Engineer: The target is a molybdopterin-binding protein from Epsilonproteobacteria: MKTPHFYAVIIGSEILNGRREDKHFLYLRDALLRRGFTLFSSCIIKDDPTLIYNTFSVIKNDPDAVMFSFGGIGSTPDDLTRQIASNVFSDGE

The starting minibinder is: SEEEEAEAALGLNAGGGNKPVIFADVEVIVRLSDSMLEAIRPRLEARSPEVAEIVVDFLRDLREELREEAARQ

In silico complex, binder last:
């Protein structure tokens, strides 16, 4: 039975420019540790559509990936970040 | 339906096969009801029962933490 690879993709130019502190990485890391898992990878990226697409595309290539996405471009439920994810993950199969 | 709403808000209908994508925005998570969490469990279990347990438990715990943080303000 394969171990899941947990990824965190944290999207926010405000985090990168210091206007907002990211709390999601530590929270997710600690929650996974309590359950006997470790994060496989975590990244903080600018809210740029091309960068988001490329980041998701790399993760899609890992057959064991479980990706948590925080932040993004636009307002849910019809935001651009969700549209990008739909394009990347549905095309991969 | 509650299942469709939860799947759309969490981004689960964007993921194909056994690679779930979870959008964990605060405004989505704090509003997840227990019935919504249980409605998505079978979809995640169809891919992996172990992943389903982890994700549902994580979302529930995250929801409680975010609600508690809001109450302290």
């Amino acid at each position: 039975m394969k171990t899941p690879h947990f990824y965190a993709v944290i999207i926010g130019s405000e985090i990168l420019n210091g206007r907002r502190e990211d709390k999601h990485f530590l929270y997710l890391r600690d929650a996974l540790l309590r359950r006997g898992f470790t994060l496989f990878s975590s990244c903080i990226i600018k809210d740029d559509p091309t960068l988001i697409y490329n980041t998701f595309s790399v993760i899609k290539n890992d057959p064991d990936a479980v990706m948590f996405s925080f932040g993004g471009i636009g307002s849910t439920p019809d935001d651009l970040t969700r549209q990008i994810a739909s394009n990347v993950f549905s095309d991969g199969e | 339906s509650e299942e469709e709403e939860a799947e759309a808000a969490l981004g689960l209908n964007a993921g194909g096969g056994n690679k779930p994508v979870i959008f964990a925005d605060v405004e989505v998570i704090v509003r997840l009801s227990d019935s919504m969490l249980e409605a998505i469990r079978p979809r995640l279990e169809a891919r992996s029962p172990e992943v389903a347990e982890i994700v549902v438990d994580f979302l529930r715990d995250l929801r409680e933490e975010l609600r508690e943080e809001a109450a302290r303000q």

Where does it sit?

Analyst: Binder residues 20 to 24 pair backbone to backbone with a target strand at M67 and S69. On one side, binder V21 and F23 reach the target helix carrying R82, A85 and F89, and binder D25 forms a salt bridge with R82. On the other, the binder's fourth helix lays I54, F58 and L62 against a patch including target F6, Y27, L28, F37 and F68. All structures and outcomes here are computed predictions, not measurements.

Engineer: After A14V+E50K, does the binder attach better than before?

Analyst: Yes, it is predicted to attach better, and this becomes the baseline. Binder V14, in a loop, keeps target A85 and trades S86 for F89, a natural partner for a larger nonpolar group. Binder K50, on the fourth helix, moves from target M1 to F37. Either edit could be responsible.

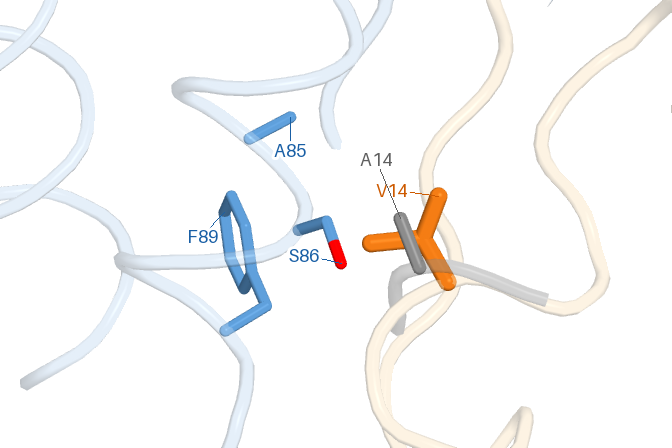
A14V beside target A85, S86 and F89, with the old side chain gray, the new one orange and target residues blue. These views use one predicted model apiece and draw its polar contacts as dashes; the text counts only contacts that most of the models share.

Engineer: Tell me whether E5A+N18G+E65D affects binding.

Analyst: It seems to: predicted binding weakens, so the baseline stays. Binder position 5 has no stable contact, and G18 only grazes target P63. Binder D65 keeps its hold on target Y27 and adds a salt bridge to R34, but binder V51 and I54 lose target V66 and F6. Those nonpolar contacts may outweigh the new bridge.

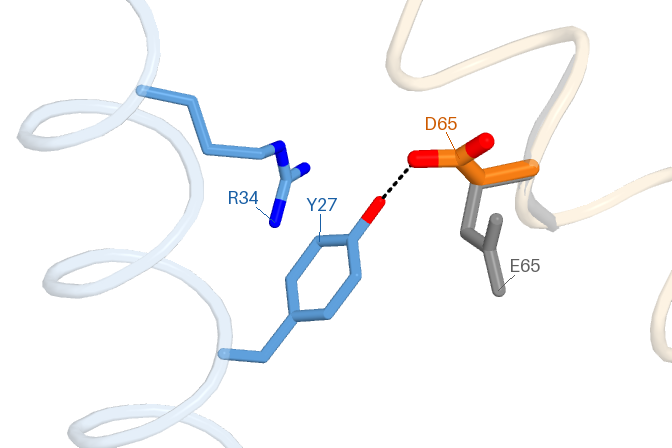
E65D near target Y27 and R34, with the old binder laid onto the new pose.

Engineer: With V14E+A24D+K50D, how sticky is the binder?

Analyst: Far less sticky in the prediction, with no reliable pose to read contacts from. Three acids replace residues that lay against nonpolar target side chains. Binder position 24 is a plausible trouble spot, since a charge beside target F70 would be poorly solvated, but it isn't isolated.

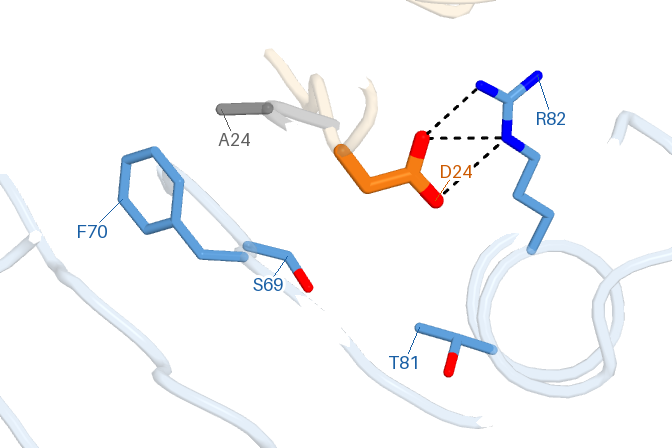
A24D with target S69, F70, T81 and R82.

Engineer: How does V14M+I22M+F23L affect the thermodynamic favourability of binding?

Analyst: Predicted favourability drops sharply, and the pose shifts. Binder M14 leaves target A85 and F89. On the binder's strand, M22 keeps the backbone pairing, while L23 stays by target R82 and A85 but loses S69. All three remain nonpolar, which suggests that shape matters too.

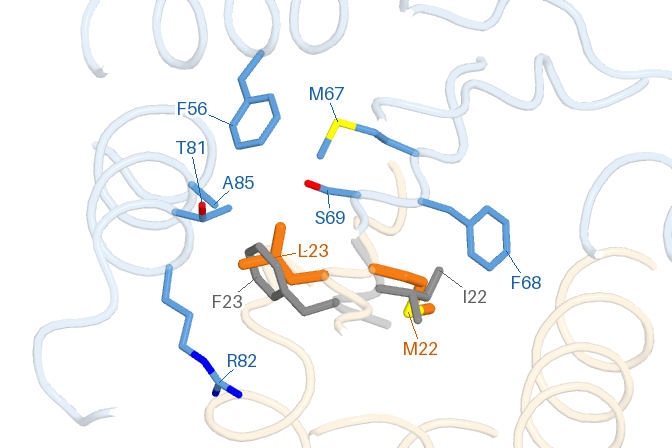
F23L and I22M among target M67, F68, S69, R82 and A85.

Engineer: True or false: K19R+A24V+E65D would cost the binder some binding.

Analyst: False; the predicted gain is large, and this is the new baseline. Binder R19 keeps the hydrogen bond to the backbone of target K60 and adds packing on P63. Binder V24 keeps its pairing with target S69 and offers F70 more nonpolar surface. Binder D65 holds target Y27 as before. Since E65D also appeared in a losing variant, the other two are likelier contributors.

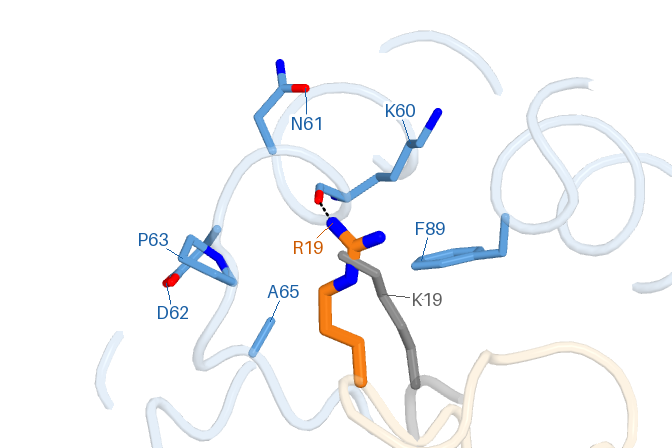
K19R beside target K60, D62 and P63.

Engineer: Is F23M+V55P+F58S worth synthesizing for tighter binding?

Analyst: No, it is expected to bind far worse, and no dependable pose emerges. It removes the binder's rings from both sides of the target strand, one against target R82 and A85, the other against Y27, L28, A31 and F68. Proline at 55 may also disrupt the fourth helix.

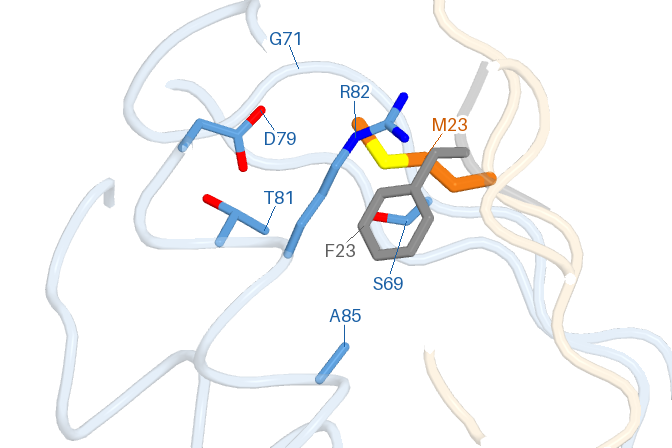
F23M near target S69, R82 and A85, with the variant laid onto the earlier design's pose.

Engineer: Does A8G+L10A+I54V make the binder attach better?

Analyst: No, it is predicted to attach much less well. In the binder's first helix, position 8 loses its hydrogen bond to target R82, and position 10 its light touch there. The shorter binder V54 no longer reaches target F6. The pose shifts, and binder P20 unpairs from target M67. Trimming these side chains may remove support for the strand pairing.

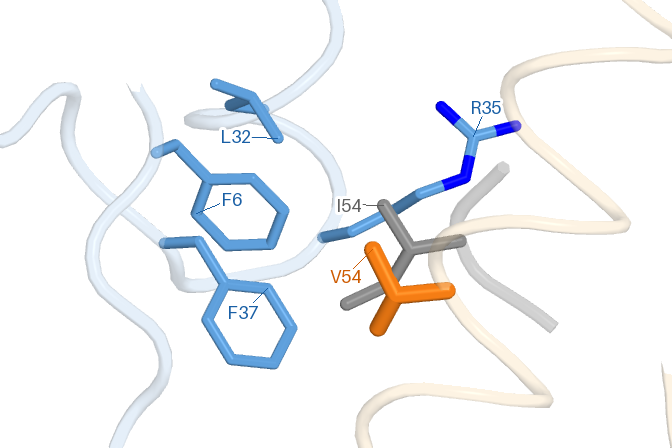
I54V with target F6, R35 and F37.

Engineer: Does E5A+P42R+R47I affect binding?

Analyst: It appears to: modelled binding improves, and all three edits enter the baseline. Binder positions 5 and 42 make no lasting target contact. In the third helix, binder I47 gives up target P4 and a hydrogen bond to the D64 backbone for nonpolar packing on M1. Binder V24 also gains target F68, and binder D57 packs against target R35. Better seating is plausible, though no edit can be singled out.

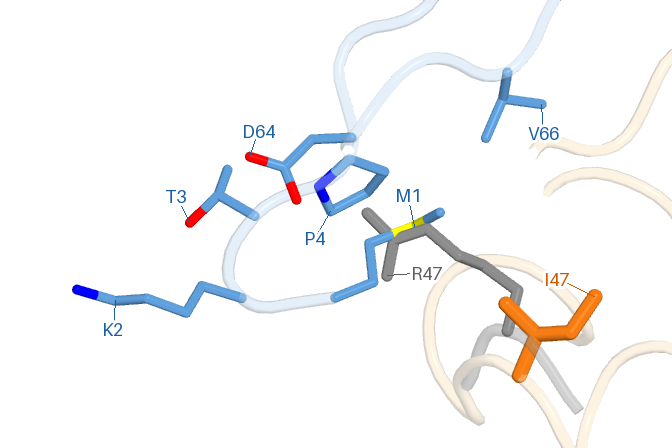
R47I near target M1, P4 and D64.

Engineer: What does R19K+F23P+D65E do to stickiness?

Analyst: The binder is predicted to be far less sticky. Binder K19 and E65 keep their hydrogen bonds and even add packing. Binder P23, however, leaves target R82 and A85 and only brushes S69, while binder V14 loses target A85 and F89. Proline is the likeliest cause, as it lacks the ring's reach and suits strands poorly.

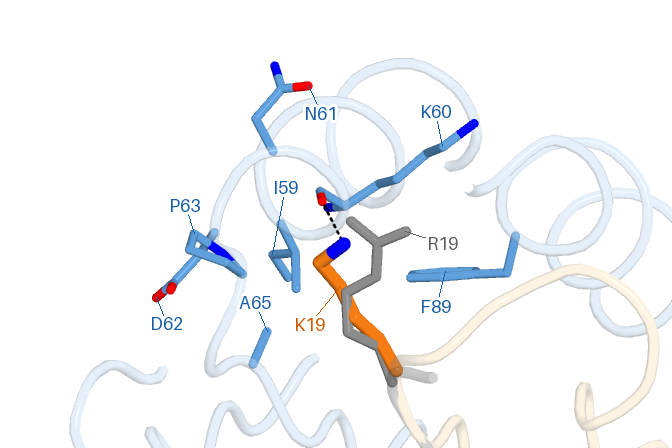
R19K with target K60, D62, P63, A65 and F89.

Engineer: How does P49R+R67L change the favourability of binding?

Analyst: It is essentially unaffected in the prediction, so the baseline stays. Both positions lie on the binder's fourth helix, with no persistent target contact before or after, which probably explains the tolerance.

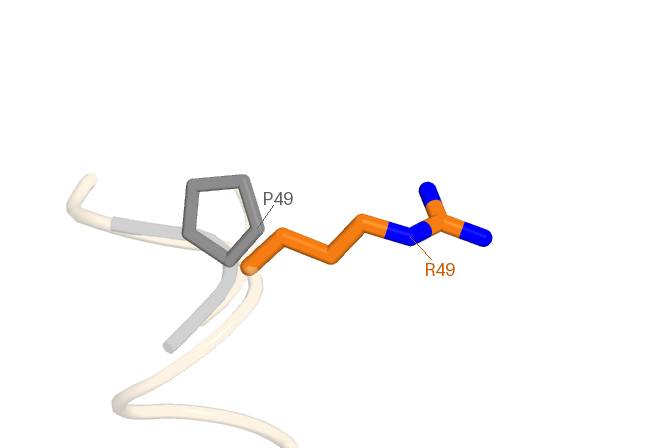
P49R, with no target residue close enough to be drawn.

Engineer: True or false: F23D+S48V would cost some binding.

Analyst: True, the predicted loss is large. Binder D23 forms a salt bridge with target R82 but gives up S69 and A85, and binder D25 loses its own bridge to R82. One ion pair apparently just replaces another while the ring's packing disappears. Binder V48 loses only a faint touch on target M1.

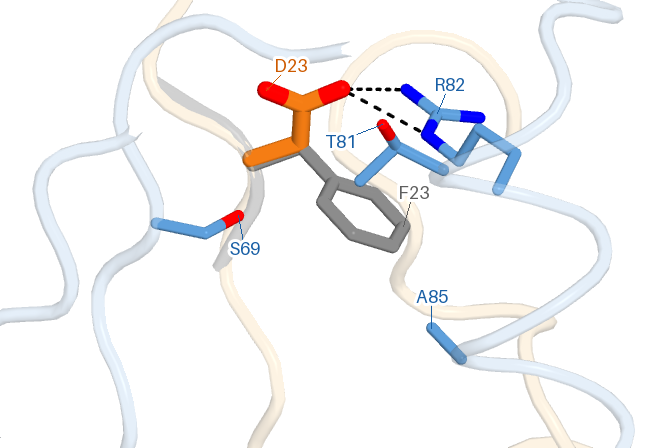
F23D with target S69, T81, R82 and A85.

Engineer: Is G15T+V21F+F23R worth making for tighter binding?

Analyst: No, predicted binding is far worse. Binder T15 merely skims target E93, while binder F21 adds target F56, S69 and A85. Binder R23 trades the ring's packing for a salt bridge with target D79, and binder A9 and D25 both release target R82. A ring at 21 doesn't appear to make up for the one removed at 23.

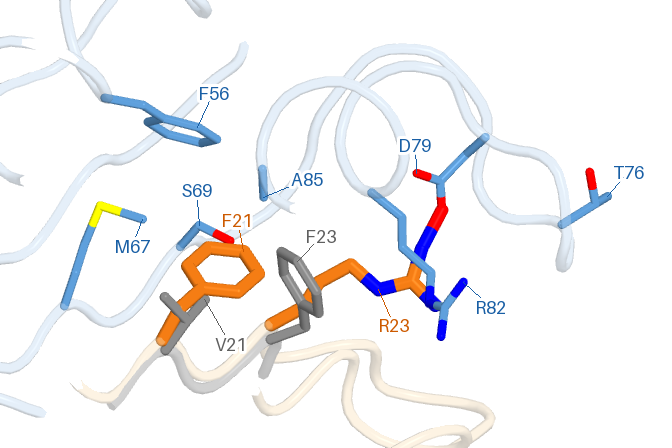
F23R and V21F among target F56, M67, S69, D79, R82 and A85.

Engineer: After G11R+V14R+R19K, does the binder attach better?

Analyst: No, it is expected to attach less well. Binder R11 gains target S86, but binder R14 leaves target A85 and F89 and hardly reaches E93. Binder K19 keeps its bond to target K60, while binder V24 loses target F68. The lost nonpolar packing may explain the decline.

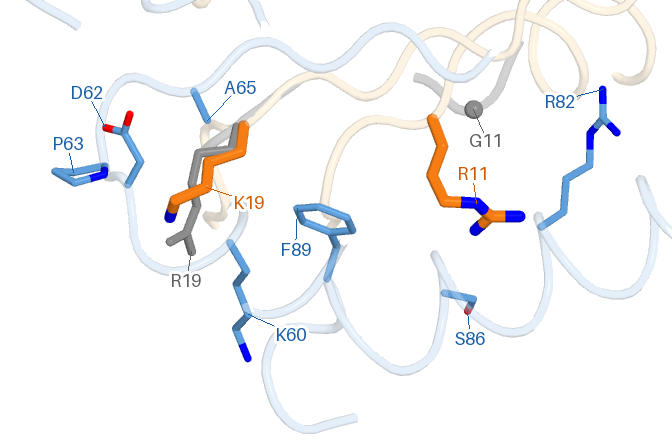
R19K and G11R near target K60, P63, S86 and F89.

Engineer: Tell me whether V14E+E45A affects binding.

Analyst: It doesn't appear to in the prediction, and the baseline stays. Binder E14 keeps target A85 and swaps F89 for S86, while binder position 45 has no regular contact. So valine at 14 looks dispensable here, which points to A24D or K50D in the earlier three-acid variant.

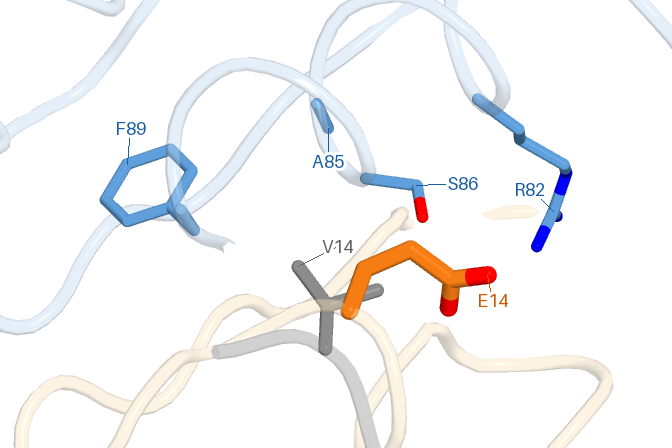
V14E beside target A85, S86 and F89.

Engineer: How sticky is the F23E+D25E+D57E variant?

Analyst: Less sticky, as modelled. Binder E23 bridges to target R82, but the ring's packing is gone, binder E25 loses its bridge, and both acids sit near target D79, where repulsion is likely. On the fourth helix, binder E57 loses the salt bridge to target R35. Keeping a charge needn't keep its geometry.

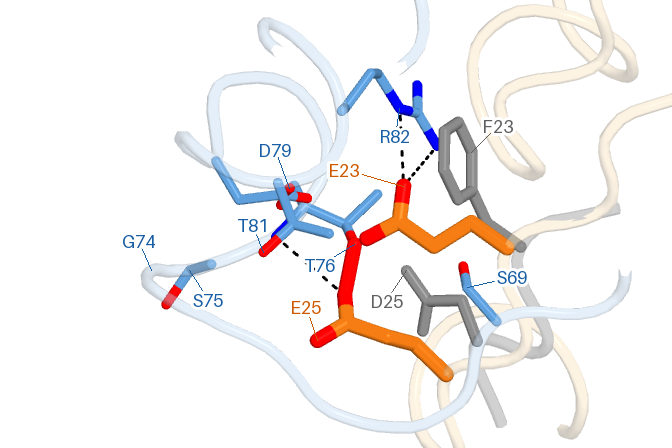
F23E and D25E near target S69, D79 and R82.

Engineer: How is the favourability of binding affected by R19A+F58M+D65N?

Analyst: It falls steeply in the prediction. Binder A19 touches target F89 but loses K60, P63 and A65. Binder M58 keeps target L28, A31 and F68 and adds R35, but leaves Y27, and binder N65 drops its hydrogen bond to that tyrosine. Loosening both the loop and the grip on Y27 probably adds up.

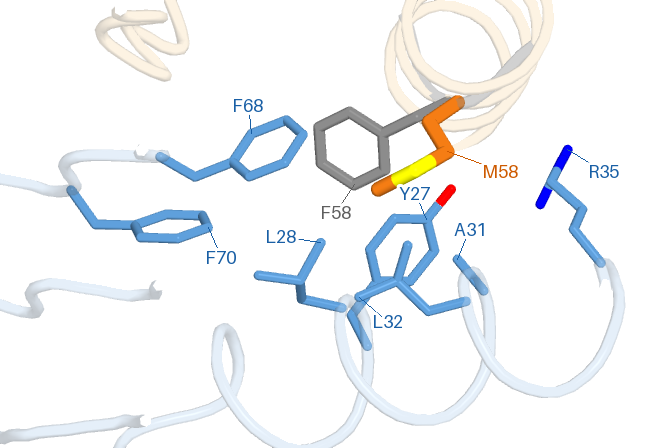
F58M among target Y27, L28, A31, R35 and F68.

Engineer: True or false: D61S+L62V would cost some binding.

Analyst: False; predicted binding is retained without clear gain, so neither edit is kept. Binder S61 packs against target Y27, which the aspartate only grazed. Binder V62 loses a backbone hydrogen bond to Y27 but still packs on it and adds target H24. Smaller residues seem acceptable here, perhaps because the tyrosine stays covered.

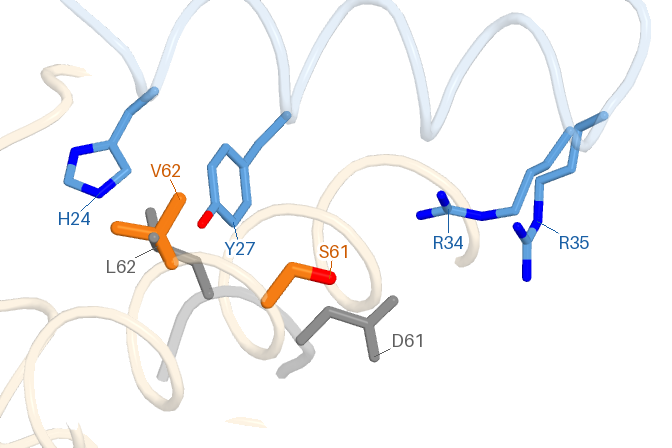
L62V and D61S beside target H24, Y27 and R34.

Engineer: Would F58I+L62F+D65I be worth synthesizing for tighter binding?

Analyst: No, it is predicted to bind worse. Binder I58 keeps target L28 and F68 and gains L32, but loses Y27 and A31. Binder F62 spreads over target Y27, L28 and F70, while binder I65 replaces the hydrogen bond to Y27 with packing. Extra nonpolar bulk nearby apparently doesn't restore the original fit.

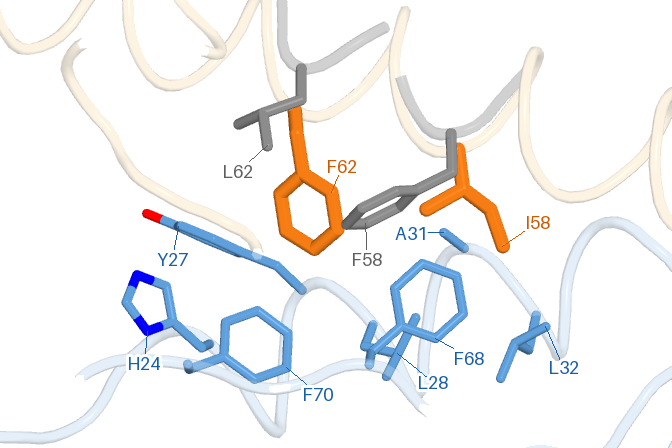
F58I and L62F among target Y27, L28, A31, L32, F68 and F70.

Engineer: After D57M+F58N+D65N, does the binder attach better?

Analyst: No, predicted attachment is far weaker. Binder M57 rests on target R35 but cannot form the salt bridge. Binder N58 makes only glancing contact with target L28, A31, L32 and F68, a nonpolar patch that suits an amide poorly. Binder N65 packs on target Y27 without the hydrogen bond. All three could contribute.

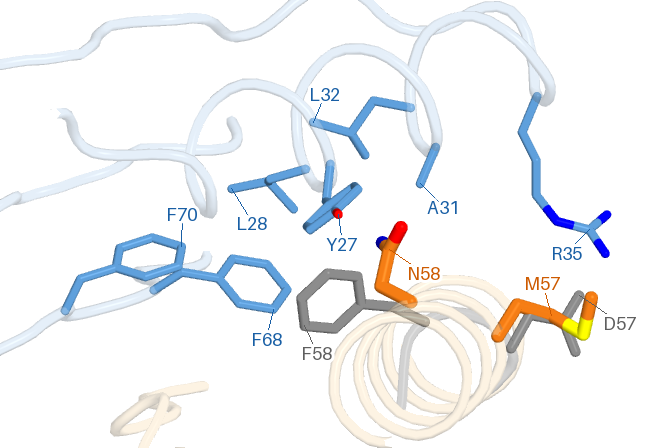
F58N and D57M near target L28, A31, L32, R35 and F68.

Engineer: Which design comes out best overall?

Analyst: The one carrying E5A+A14V+K19R+A24V+P42R+R47I+E50K+E65D. It is predicted to bind far better than the start, with a confidently modelled interface.

Its sequence is: SEEEAAEAALGLNVGGGNRPVIFVDVEVIVRLSDSMLEAIRRRLEAISPKVAEIVVDFLRDLREDLREEAARQ

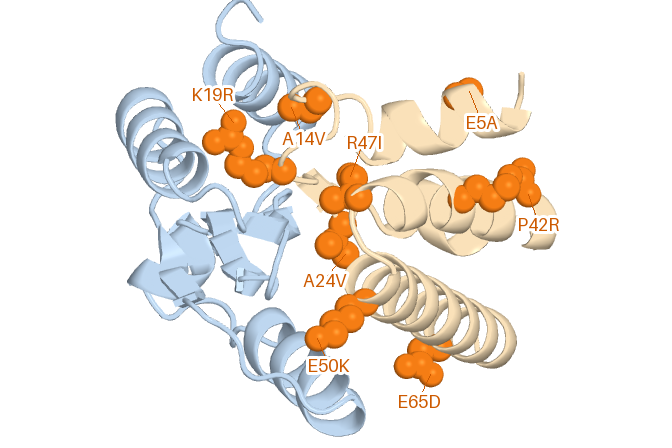
The whole final complex, with the target pale blue, the binder pale orange and side chains that differ from the start as orange spheres.

Engineer: What does this target want from a binder?

Analyst: The predictions favor a strand at binder positions 20 to 24, paired with target M67 and S69, with nonpolar side chains at 21, 22 and 24. They favor two flanking phenylalanines: binder F23 against target S69, R82 and A85, and binder F58 against target Y27, L28, A31 and F68. Every variant replacing either ring fares worse, although each carries other edits too.

Around that core, they favor binder R19 by target K60 and P63, binder I54 reaching target F6 and F37, and aspartates at binder 25, 57 and 65 for target R82, R35 and Y27 respectively. Binder 14, 61 and 62 allow some variation, and the noncontacting 45, 49 and 67 look permissive.

The predictions argue against proline in the strand or midway along the fourth helix, polar residues at 58, acids crowded near target D79, and trading aromatic packing for a salt bridge.